The target is a YbaB/EbfC DNA-binding family protein from Micromonosporaceae.

Target sequence: MSDSPEDLLRSFELQAREQAERAQLLSARLERHSATVESGDGAVRVTVDSTGGLAALRFGAAAQRLGYERLAELVLQTSQQAQARLAASMGEVVSDLYGDDSDTARFISQTYTERFPTVEPDEGGERR

Starting binder, a nanobody: EVQLVESGGGLVQAGGSLRLSCVASGITSIIFFMAWYRQPPGNERDWVATILLALTTYADSVKGRFTVSRDNAKNTLYLQMNSLEPEDTATYYCWDHIRGIWGQGTLVTVSS

Backbone model:
Amino acid sequence: MSDSPEDLLRSFELQAREQAERAQLLSARLERHSATVESGDGAVRVTVDSTGGLAALRFGAAAQRLGYERLAELVLQTSQQAQARLAASMGEVVSDLYGDDSDTARFISQTYTERFPTVEPDEGGERR
Amino acid sequence: EVQLVESGGGLVQAGGSLRLSCVASGITSIIFFMAWYRQPPGNERDWVATILLALTTYADSVKGRFTVSRDNAKNTLYLQMNSLEPEDTATYYCWDHIRGIWGQGTLVTVSS
Repeated sequence: MSDSPEDLLRSFELQAREQAERAQLLSARLERHSATVESGDGAVRVTVDSTGGLAALRFGAAAQRLGYERLAELVLQTSQQAQARLAASMGEVVSDLYGDDSDTARFISQTYTERFPTVEPDEGGERR
Repeated sequence: EVQLVESGGGLVQAGGSLRLSCVASGITSIIFFMAWYRQPPGNERDWVATILLALTTYADSVKGRFTVSRDNAKNTLYLQMNSLEPEDTATYYCWDHIRGIWGQGTLVTVSS
């Protein structure tokens, strides 16, 4: 039995609603997502929000033994690591909702990874 | 029915400012991954700026002069254009990356 025009229109409307709901869910998950990294010695713990901005900074006991210059360097290094983790975890959020092969997942993941690249200790530096 | 409608274009003197708006109608979800493009007369459509949540990026030709933003309560994307130059003359379009739709465009003419 062939579908009626009313059945086809209803099917399109349901698909459009599902796409809108998924987009809204993705937006909410991305906006609340954050990343936390702790330095190897535990002296510094950084949390960045979904924009890559500093949301929290904590010092552990090991920080007391550092001079201000070393501590500042460690905060910057730990912040860069948190931003890179944010980019990686955003890719997972998008893939969970849209799949690895979707154009949406690819574009969002690329945007974050280009903004917050992984920084290697010996060759580090942001390219943007 | 889902539509993007740009407004705010017009004629402005070089050095002046305009604010463009792109209102998303027929959409119940938020706009969060959007871009502005422009098409100069007789040329192809060029990328201007992108916003993904709070992350913004700009074409080199507009950095420091243009600012993209969004207001989720109004489902509206904005482009604030300052220090306009005649080379900024174009039809400006908004683009929704998630839904894959273009607006109709709004014309900006910058006179010397």

No one has measured binding here; the structures and the effects I describe are all the output of a structure prediction model.

The first variant carries two edits in CDR1, Thr28→Lys and Phe32→Glu. The predicted verdict is destabilizing for binding, so the starting design remains the running best. There, the binder's Phe32 sits against Leu26, Ser27 and Leu30 of the target, while Thr28 only grazes Gln24. The model can't place either new side chain with confidence. A likely factor is that glutamate brings a negative charge to a spot where a ring had been lying against two leucines, though the paired lysine may share the blame.

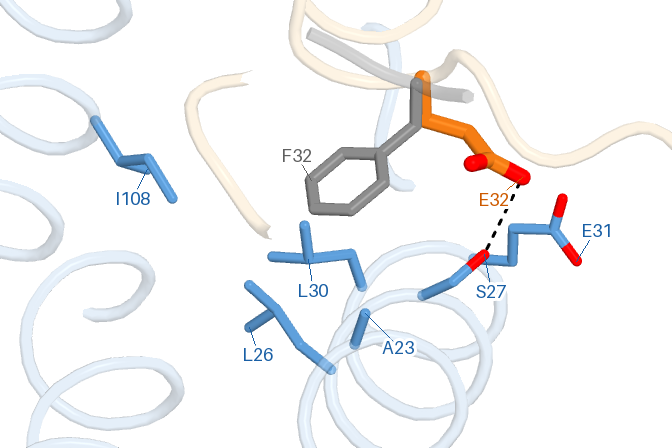
Phe32→Glu up close, with the old side chain in gray, the new one in orange and target residues including Leu26, Ser27 and Leu30 in blue. The close-ups each come from a single predicted structure, whose polar contacts are dashed; the text counts only contacts that most of the models share.

Next, Phe32→Leu in CDR1 together with Leu53→Phe in CDR2. With both in place, binding is expected to drop sharply relative to the running best, which stands. Before the edits, Phe32 has its contacts with Leu26, Ser27 and Leu30, and Leu53 touches Leu30 and Glu31. Afterwards neither position has a reliable placement. Leucine is smaller than phenylalanine and has no ring, so it may cover those helix residues less well, but the pair doesn't tell us which edit does the harm.

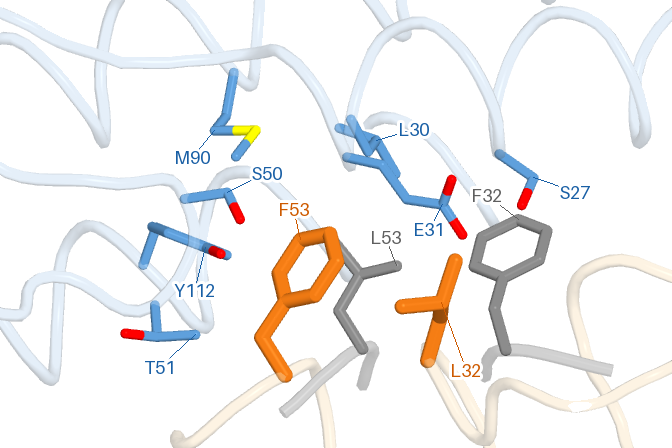
Leu53→Phe and Phe32→Leu, shown with target residues including Ser27, Leu30, Glu31 and Ser50.

Now a single edit at one of those positions, Leu53→Thr. Its status is predicted affinity diminished versus the running best, and it isn't carried forward. Leu53 lies on the target's Leu30 and Glu31, and the model offers no dependable contacts for the threonine. Threonine is smaller and more polar than leucine, so the likely cost is some of the nonpolar contact with Leu30.

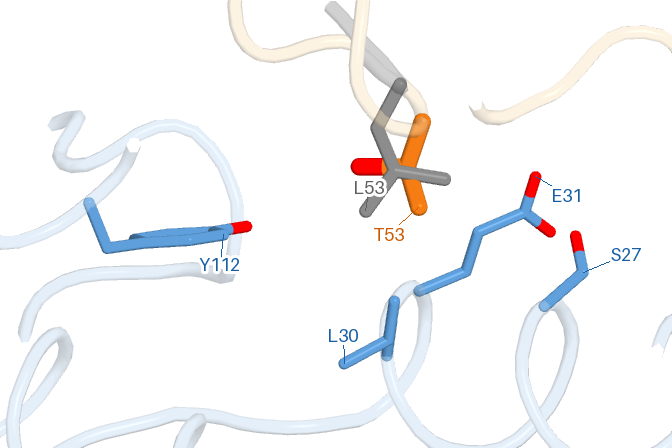
Leu53→Thr, with the target's Ser27, Leu30, Glu31 and Tyr112.

One residue along in CDR2 we have Ala54→Leu, again alone. Within the binder, this change is predicted to decrease affinity for the target, and the running best is kept. Ala54 is a small side chain resting against Thr51, in a loop of the target. The leucine has no trustworthy position in the model. Leucine is much bulkier than alanine, so crowding near Thr51 is a reasonable inference.

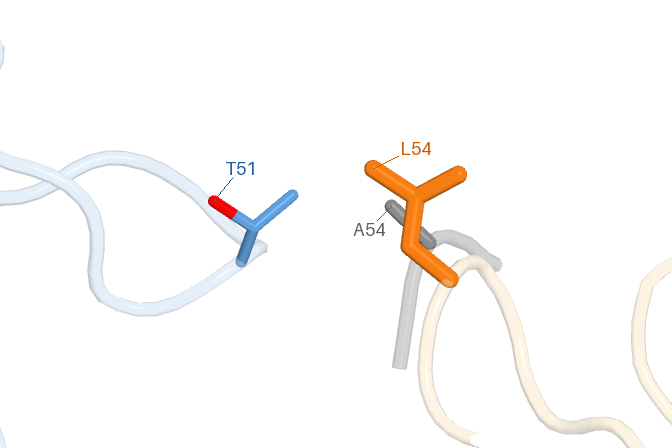
Ala54→Leu, facing the target's Thr51.

Back in CDR1, the edit is Ile30→Leu. Should it be made, recognition of the target is predicted to continue essentially unaltered, and the running best keeps its isoleucine. Ile30 touches Ser27; Leu30 makes only light contact with Ser27 and Gln24. The two side chains have the same size and are both nonpolar, which probably explains why so little changes.

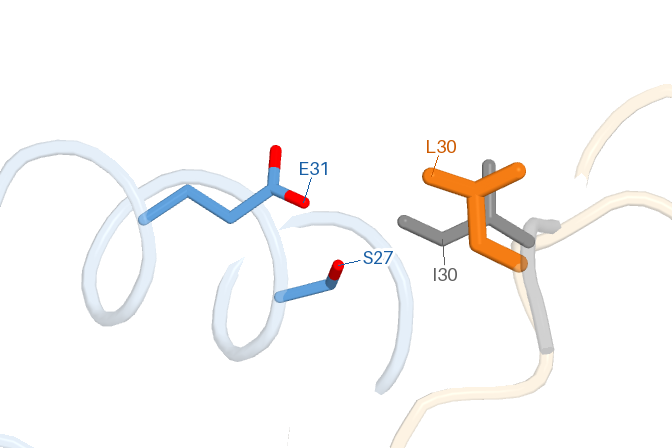
Ile30→Leu, with the target's Ser27 and Glu31.

The following variant pairs Phe32→Leu with Leu52→Phe. Within the binding region, this combination is predicted to disfavor binding, and it is set aside. Leu52, in CDR2, touches Ile108, Thr111 and Tyr112 on the target, while Phe32 covers Leu26, Ser27 and Leu30. Neither replacement is placed confidently. The new phenylalanine is larger than the leucine it replaces and may not fit between those residues, but the change at 32 could equally be responsible.

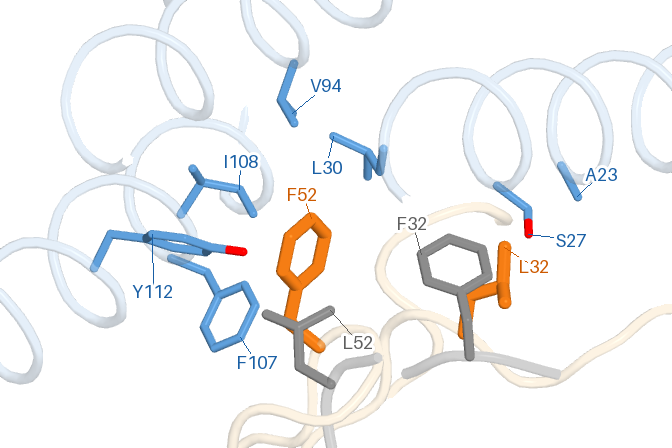
Leu52→Phe and Phe32→Leu, with target residues including Leu30, Phe107, Ile108 and Tyr112.

Phe32→Leu comes up once more, this time with Ser29→Met, both in CDR1. The modelled verdict is destabilizing for binding, and the running best doesn't move. Ser29 sits against Gln24, next door to the Phe32 contacts. The model gives no firm contacts for either new residue. Methionine puts a long nonpolar chain where a small polar one faced a polar glutamine, which may suit that spot poorly. The effects of the two edits can't be separated.

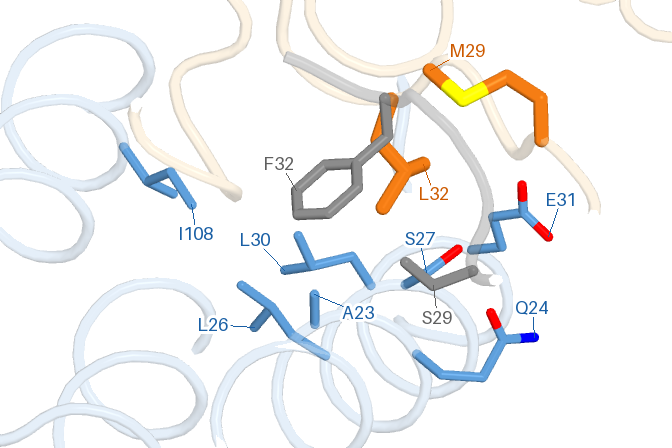
Phe32→Leu and Ser29→Met, with target residues including Gln24, Leu26, Ser27 and Leu30.

Position 53 again, now with Leu53→Ser. Once this variant is considered, binding is expected to increase relative to the running best, and the serine is carried forward. Leu53 gives up its contacts with Leu30 and Glu31; the side chain of Ser53 instead hydrogen-bonds to Ser50, to both its backbone and its side chain. Nearby, the backbone of Thr28 gains a hydrogen bond to Gln24, and Ile30 reaches Ala28 and Glu31, while Phe32 loses Leu26 and Ser27. A small polar group facing a polar loop residue is a plausible reason. Threonine has a hydroxyl too, yet it is predicted to do worse than leucine, and the contacts don't explain that difference.

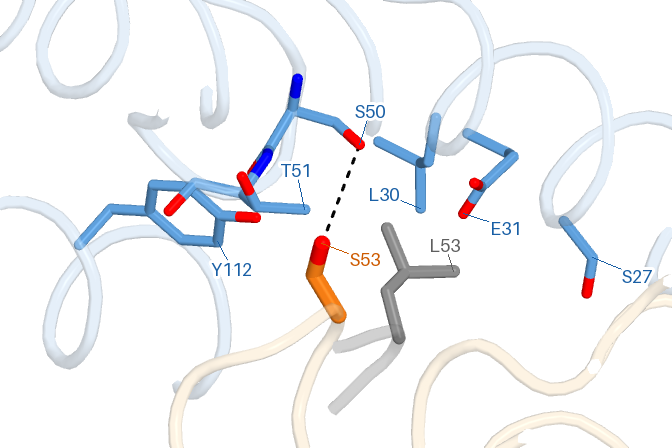
Leu53→Ser, with target residues including Leu30, Glu31, Ser50 and Tyr112.

On that new background come Phe33→Leu in CDR1 and Ser53→Ile in CDR2. Their status is predicted affinity much diminished versus the running best, so both are dropped. Phe33 touches Thr104, Phe107 and Ile108, and Ser53 holds its hydrogen bonds to Ser50. The model settles on no reliable pose for the replacements. Isoleucine has no hydroxyl and can't make those side-chain hydrogen bonds, which probably contributes; how much is due to losing the ring at 33 stays open.

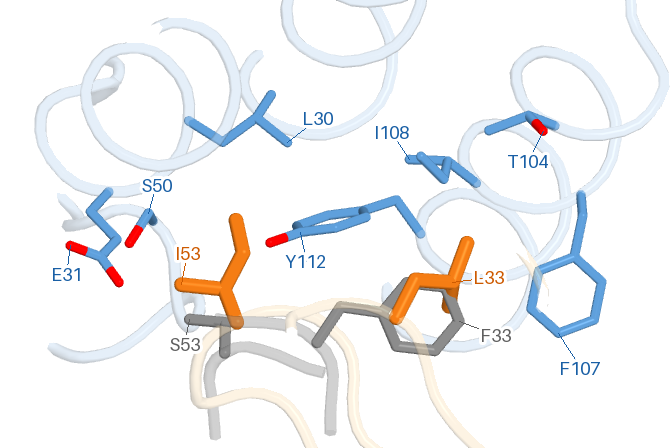
Ser53→Ile and Phe33→Leu, with target residues including Ser50, Thr104, Phe107 and Ile108.

At the end of the same CDR2 stretch the edit is Leu55→Phe. Within the binder, it is predicted to increase affinity for the target, and it becomes part of the running best. Leu55 touches Tyr112, Arg115 and Phe116. Phe55 keeps all three and adds Thr111. Close by, Leu52 picks up Phe107, and the Ser53 side chain gains a hydrogen bond to Tyr112. The likely reason is that a larger, aromatic side chain covers more of a patch that is itself partly aromatic.

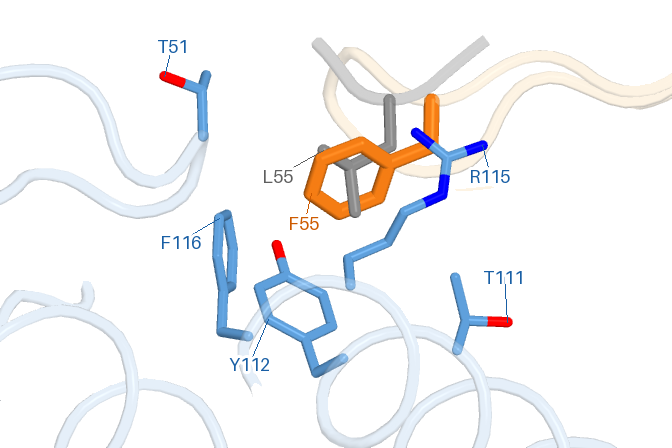
Leu55→Phe, with the target's Thr51, Thr111, Tyr112, Arg115 and Phe116.

Two edits next, Phe33→Met and Ala54→Ile. Should they be made, recognition of the target is predicted to deteriorate badly, and the running best holds. The side chains being replaced are the Phe33 ring, against Thr104, Phe107 and Ile108, and little Ala54, against Thr51. Neither new side chain gets a confident placement. Methionine is nonpolar but not aromatic, so it may replace the ring poorly beside Phe107, and the bulkier isoleucine may add to the problem.

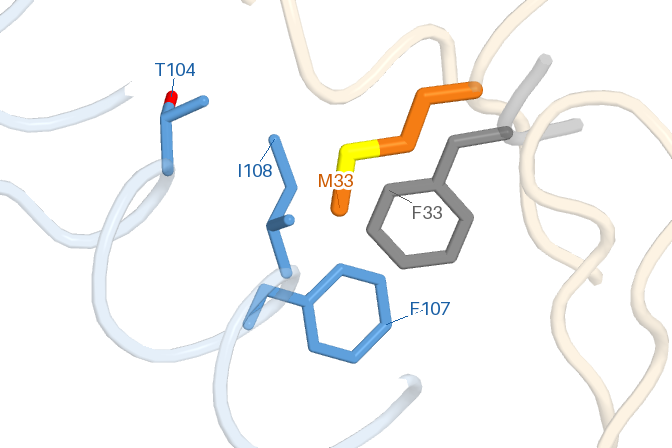
Phe33→Met, with the target's Thr104, Phe107 and Ile108.

We turn to CDR3 with a single edit, Arg99→Phe. Within the binding region, it is predicted to disfavor binding strongly, and the arginine stays. Arg99 lies against Ala23 on a target helix, and the phenylalanine has no dependable pose. The edit removes a positive charge and adds a ring, but one contact with an alanine doesn't account for so large a predicted loss.

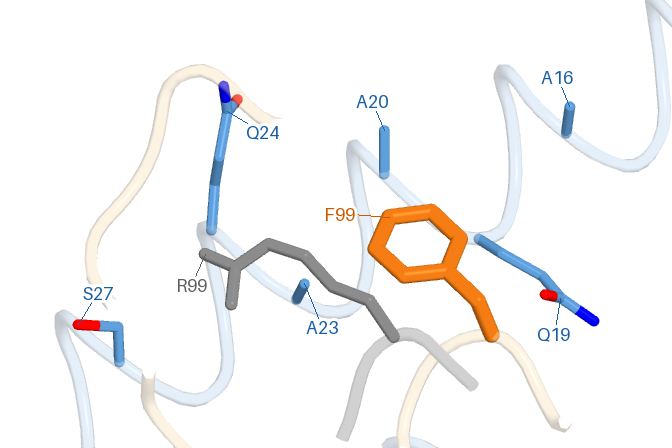
Arg99→Phe, with target residues including Ala20, Ala23 and Gln24.

Its neighbor gives the next variant, Ile98→Phe. The predicted verdict is neutral for binding, so the running best keeps isoleucine. Ile98 touches Ala23 and Leu26, and its backbone hydrogen-bonds to Tyr98, a target residue that happens to share its number. Phe98 keeps the backbone bond and spreads over Leu26, Ser27, Leu30, Tyr98, Thr104 and Ile108. It leaves Ala23, though, and the Thr28 backbone loses its bond to Gln24. Perhaps those losses offset the wider coverage.

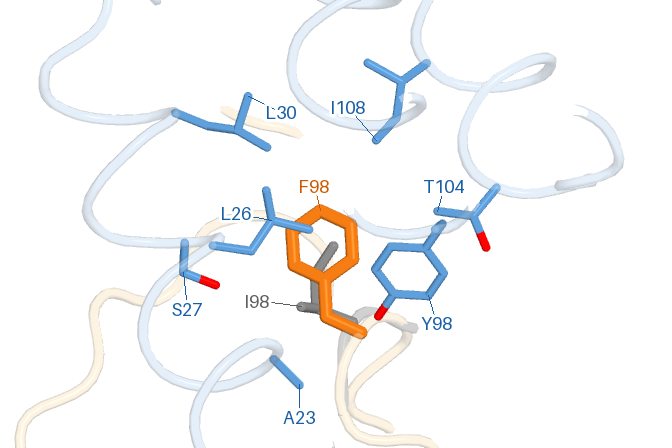
Ile98→Phe, with target residues including Ala23, Leu26, Tyr98 and Ile108.

Then Ser29→Asn with Ser53→Val. Once this variant is considered, binding is expected to decrease sharply relative to the running best, and neither edit is kept. Ser29 now has only slight contact with Gln24, whereas the Ser53 side chain hydrogen-bonds to the backbone of Ser50 and to Tyr112. Neither new residue is modelled confidently. Valine's side chain can't hydrogen-bond, which probably matters, although asparagine's share is unknown.

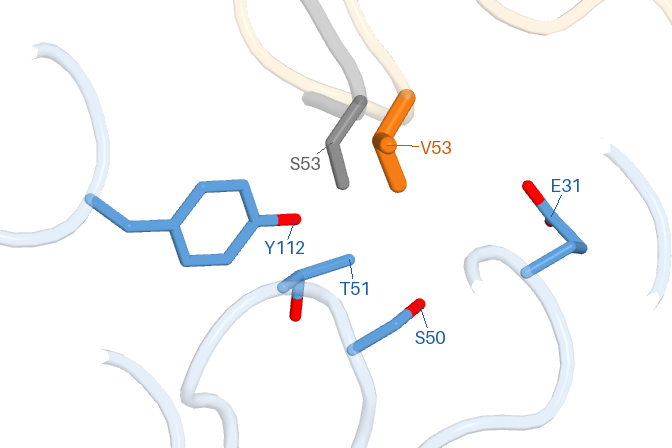
Ser53→Val, with the target's Glu31, Ser50, Thr51 and Tyr112.

Position 30 returns with Ile30→His. Its status is predicted affinity diminished versus the running best, and the isoleucine remains. Ile30 touches Ala28 and Glu31. His30 keeps to Glu31 and hydrogen-bonds to it, but leaves Ala28. Around it, Ser53 touches Tyr112, while the Thr28 backbone loses its bond to Gln24, Phe32 loses Glu31, and Arg70, in the framework, loses its salt bridge with Glu31. One new hydrogen bond probably doesn't repay a lost pairing of opposite charges.

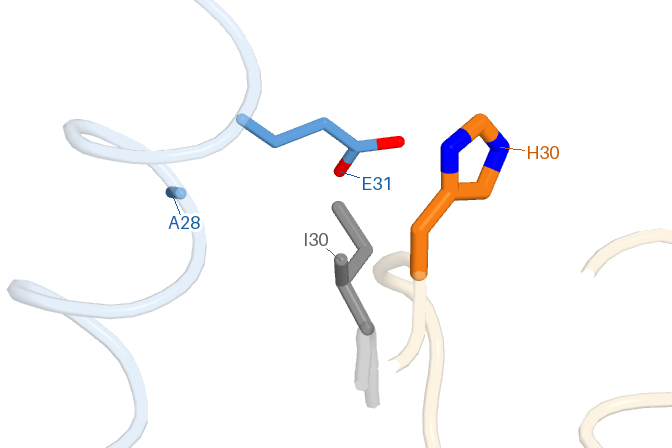
Ile30→His, with the target's Ala28 and Glu31.

The next pair is Ser29→Gly in CDR1 and Ile98→Met in CDR3. Within the binder, these changes together are predicted to increase affinity for the target, and both are carried forward. Gly29, like the serine, only brushes Gln24. Met98 drops Ala23, stays on Leu26, adds Tyr98 and keeps its backbone bond to Tyr98. In CDR1, Ile27 reaches Glu21 and its backbone hydrogen-bonds to Gln24, while Thr28 now bonds to the Gln24 backbone through its side chain instead of its own backbone. Arg99 lets go of Ala23. Methionine's long nonpolar chain seems suited to Leu26 and Tyr98, but the pair leaves the credit undivided.

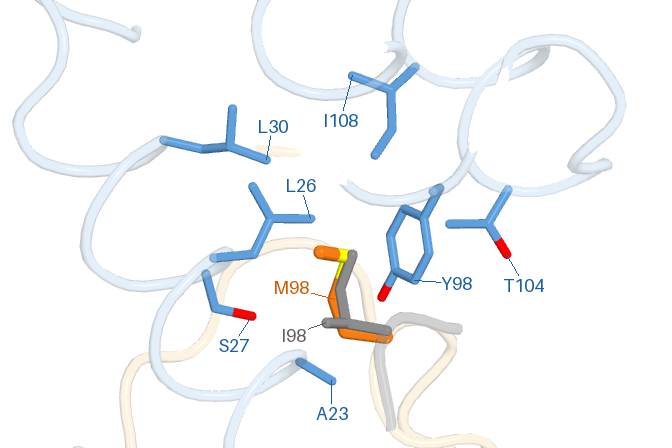
Ile98→Met, with target residues including Ala23, Leu26, Leu30 and Tyr98.

Finally, Gly26→Ser and Phe33→Pro, both in CDR1. Should they be made, recognition of the target is predicted to deteriorate badly, and the running best is unchanged. Gly26 has a faint contact with Gln24; Phe33 has its usual place on Thr104, Phe107 and Ile108. The model finds no convincing pose for either replacement. Proline is smaller and has no aromatic ring, so it likely leaves much of that patch uncovered, with the serine's part unresolved.

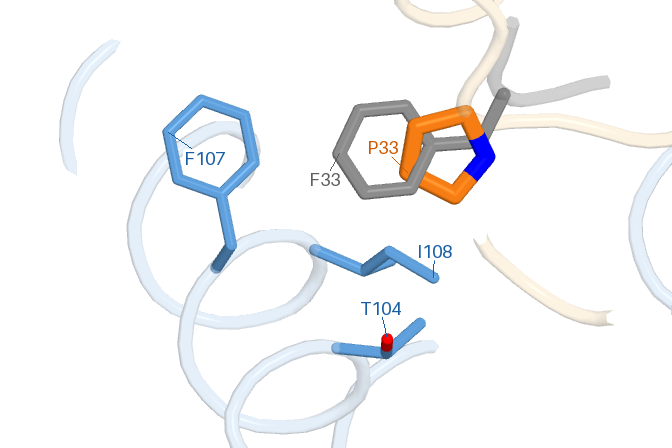
Phe33→Pro, laid onto the earlier design's pose, with the target's Thr104, Phe107 and Ile108.

So the overall best is the design with Ser29→Gly, Leu53→Ser, Leu55→Phe and Ile98→Met, predicted to bind far better than the start.

Final binder: EVQLVESGGGLVQAGGSLRLSCVASGITGIIFFMAWYRQPPGNERDWVATILSAFTTYADSVKGRFTVSRDNAKNTLYLQMNSLEPEDTATYYCWDHMRGIWGQGTLVTVSS

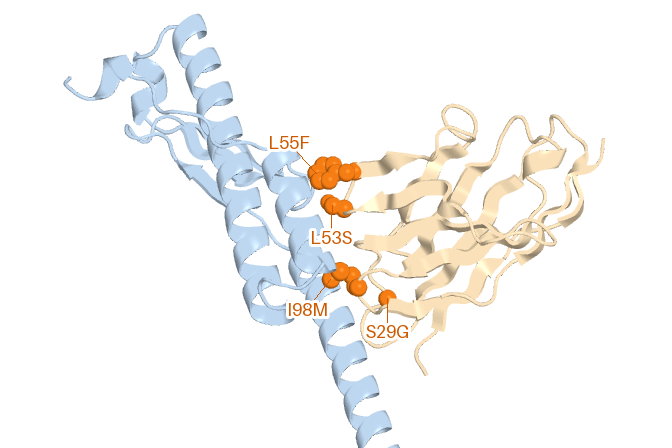
The whole final complex, target in pale blue and binder in pale orange, with the side chains that differ from the start as orange spheres.

What does this target want from a binder? The predictions favor a mostly nonpolar surface with a few well-placed polar contacts. At 33, keep phenylalanine over Thr104, Phe107 and Ile108: leucine, methionine and proline all appear in variants predicted to be far worse, though never alone. Phe32, over Ser27, Leu30, Glu31 and Ile108, also looks worth keeping, with the same caveat for leucine and glutamate.

In CDR2, each position wants something different. Leu52 serves well against Phe107, Ile108 and Thr111; phenylalanine there was tried only in a losing pair. Position 53 favors serine, bonded to Ser50 and Tyr112. Threonine alone is predicted to be worse than the original leucine, and the bulkier nonpolar choices appear only in poor pairs. Position 54 favors small alanine beside Thr51, since leucine alone is predicted to cost affinity. Position 55 favors phenylalanine, over Thr111, Tyr112, Arg115 and Phe116.

At 30, isoleucine and leucine are predicted to be about equal, and histidine worse. Arg70 was never edited, but its salt bridge with Glu31 looks worth protecting. In CDR3, position 98 accepts nonpolar side chains: phenylalanine roughly matches isoleucine, and methionine does well in company with Gly29. Arg99 should stay, even if its contacts don't say why. What the predictions warn against is bulk at 54, losing the serine at 53, and giving up the ring at 33.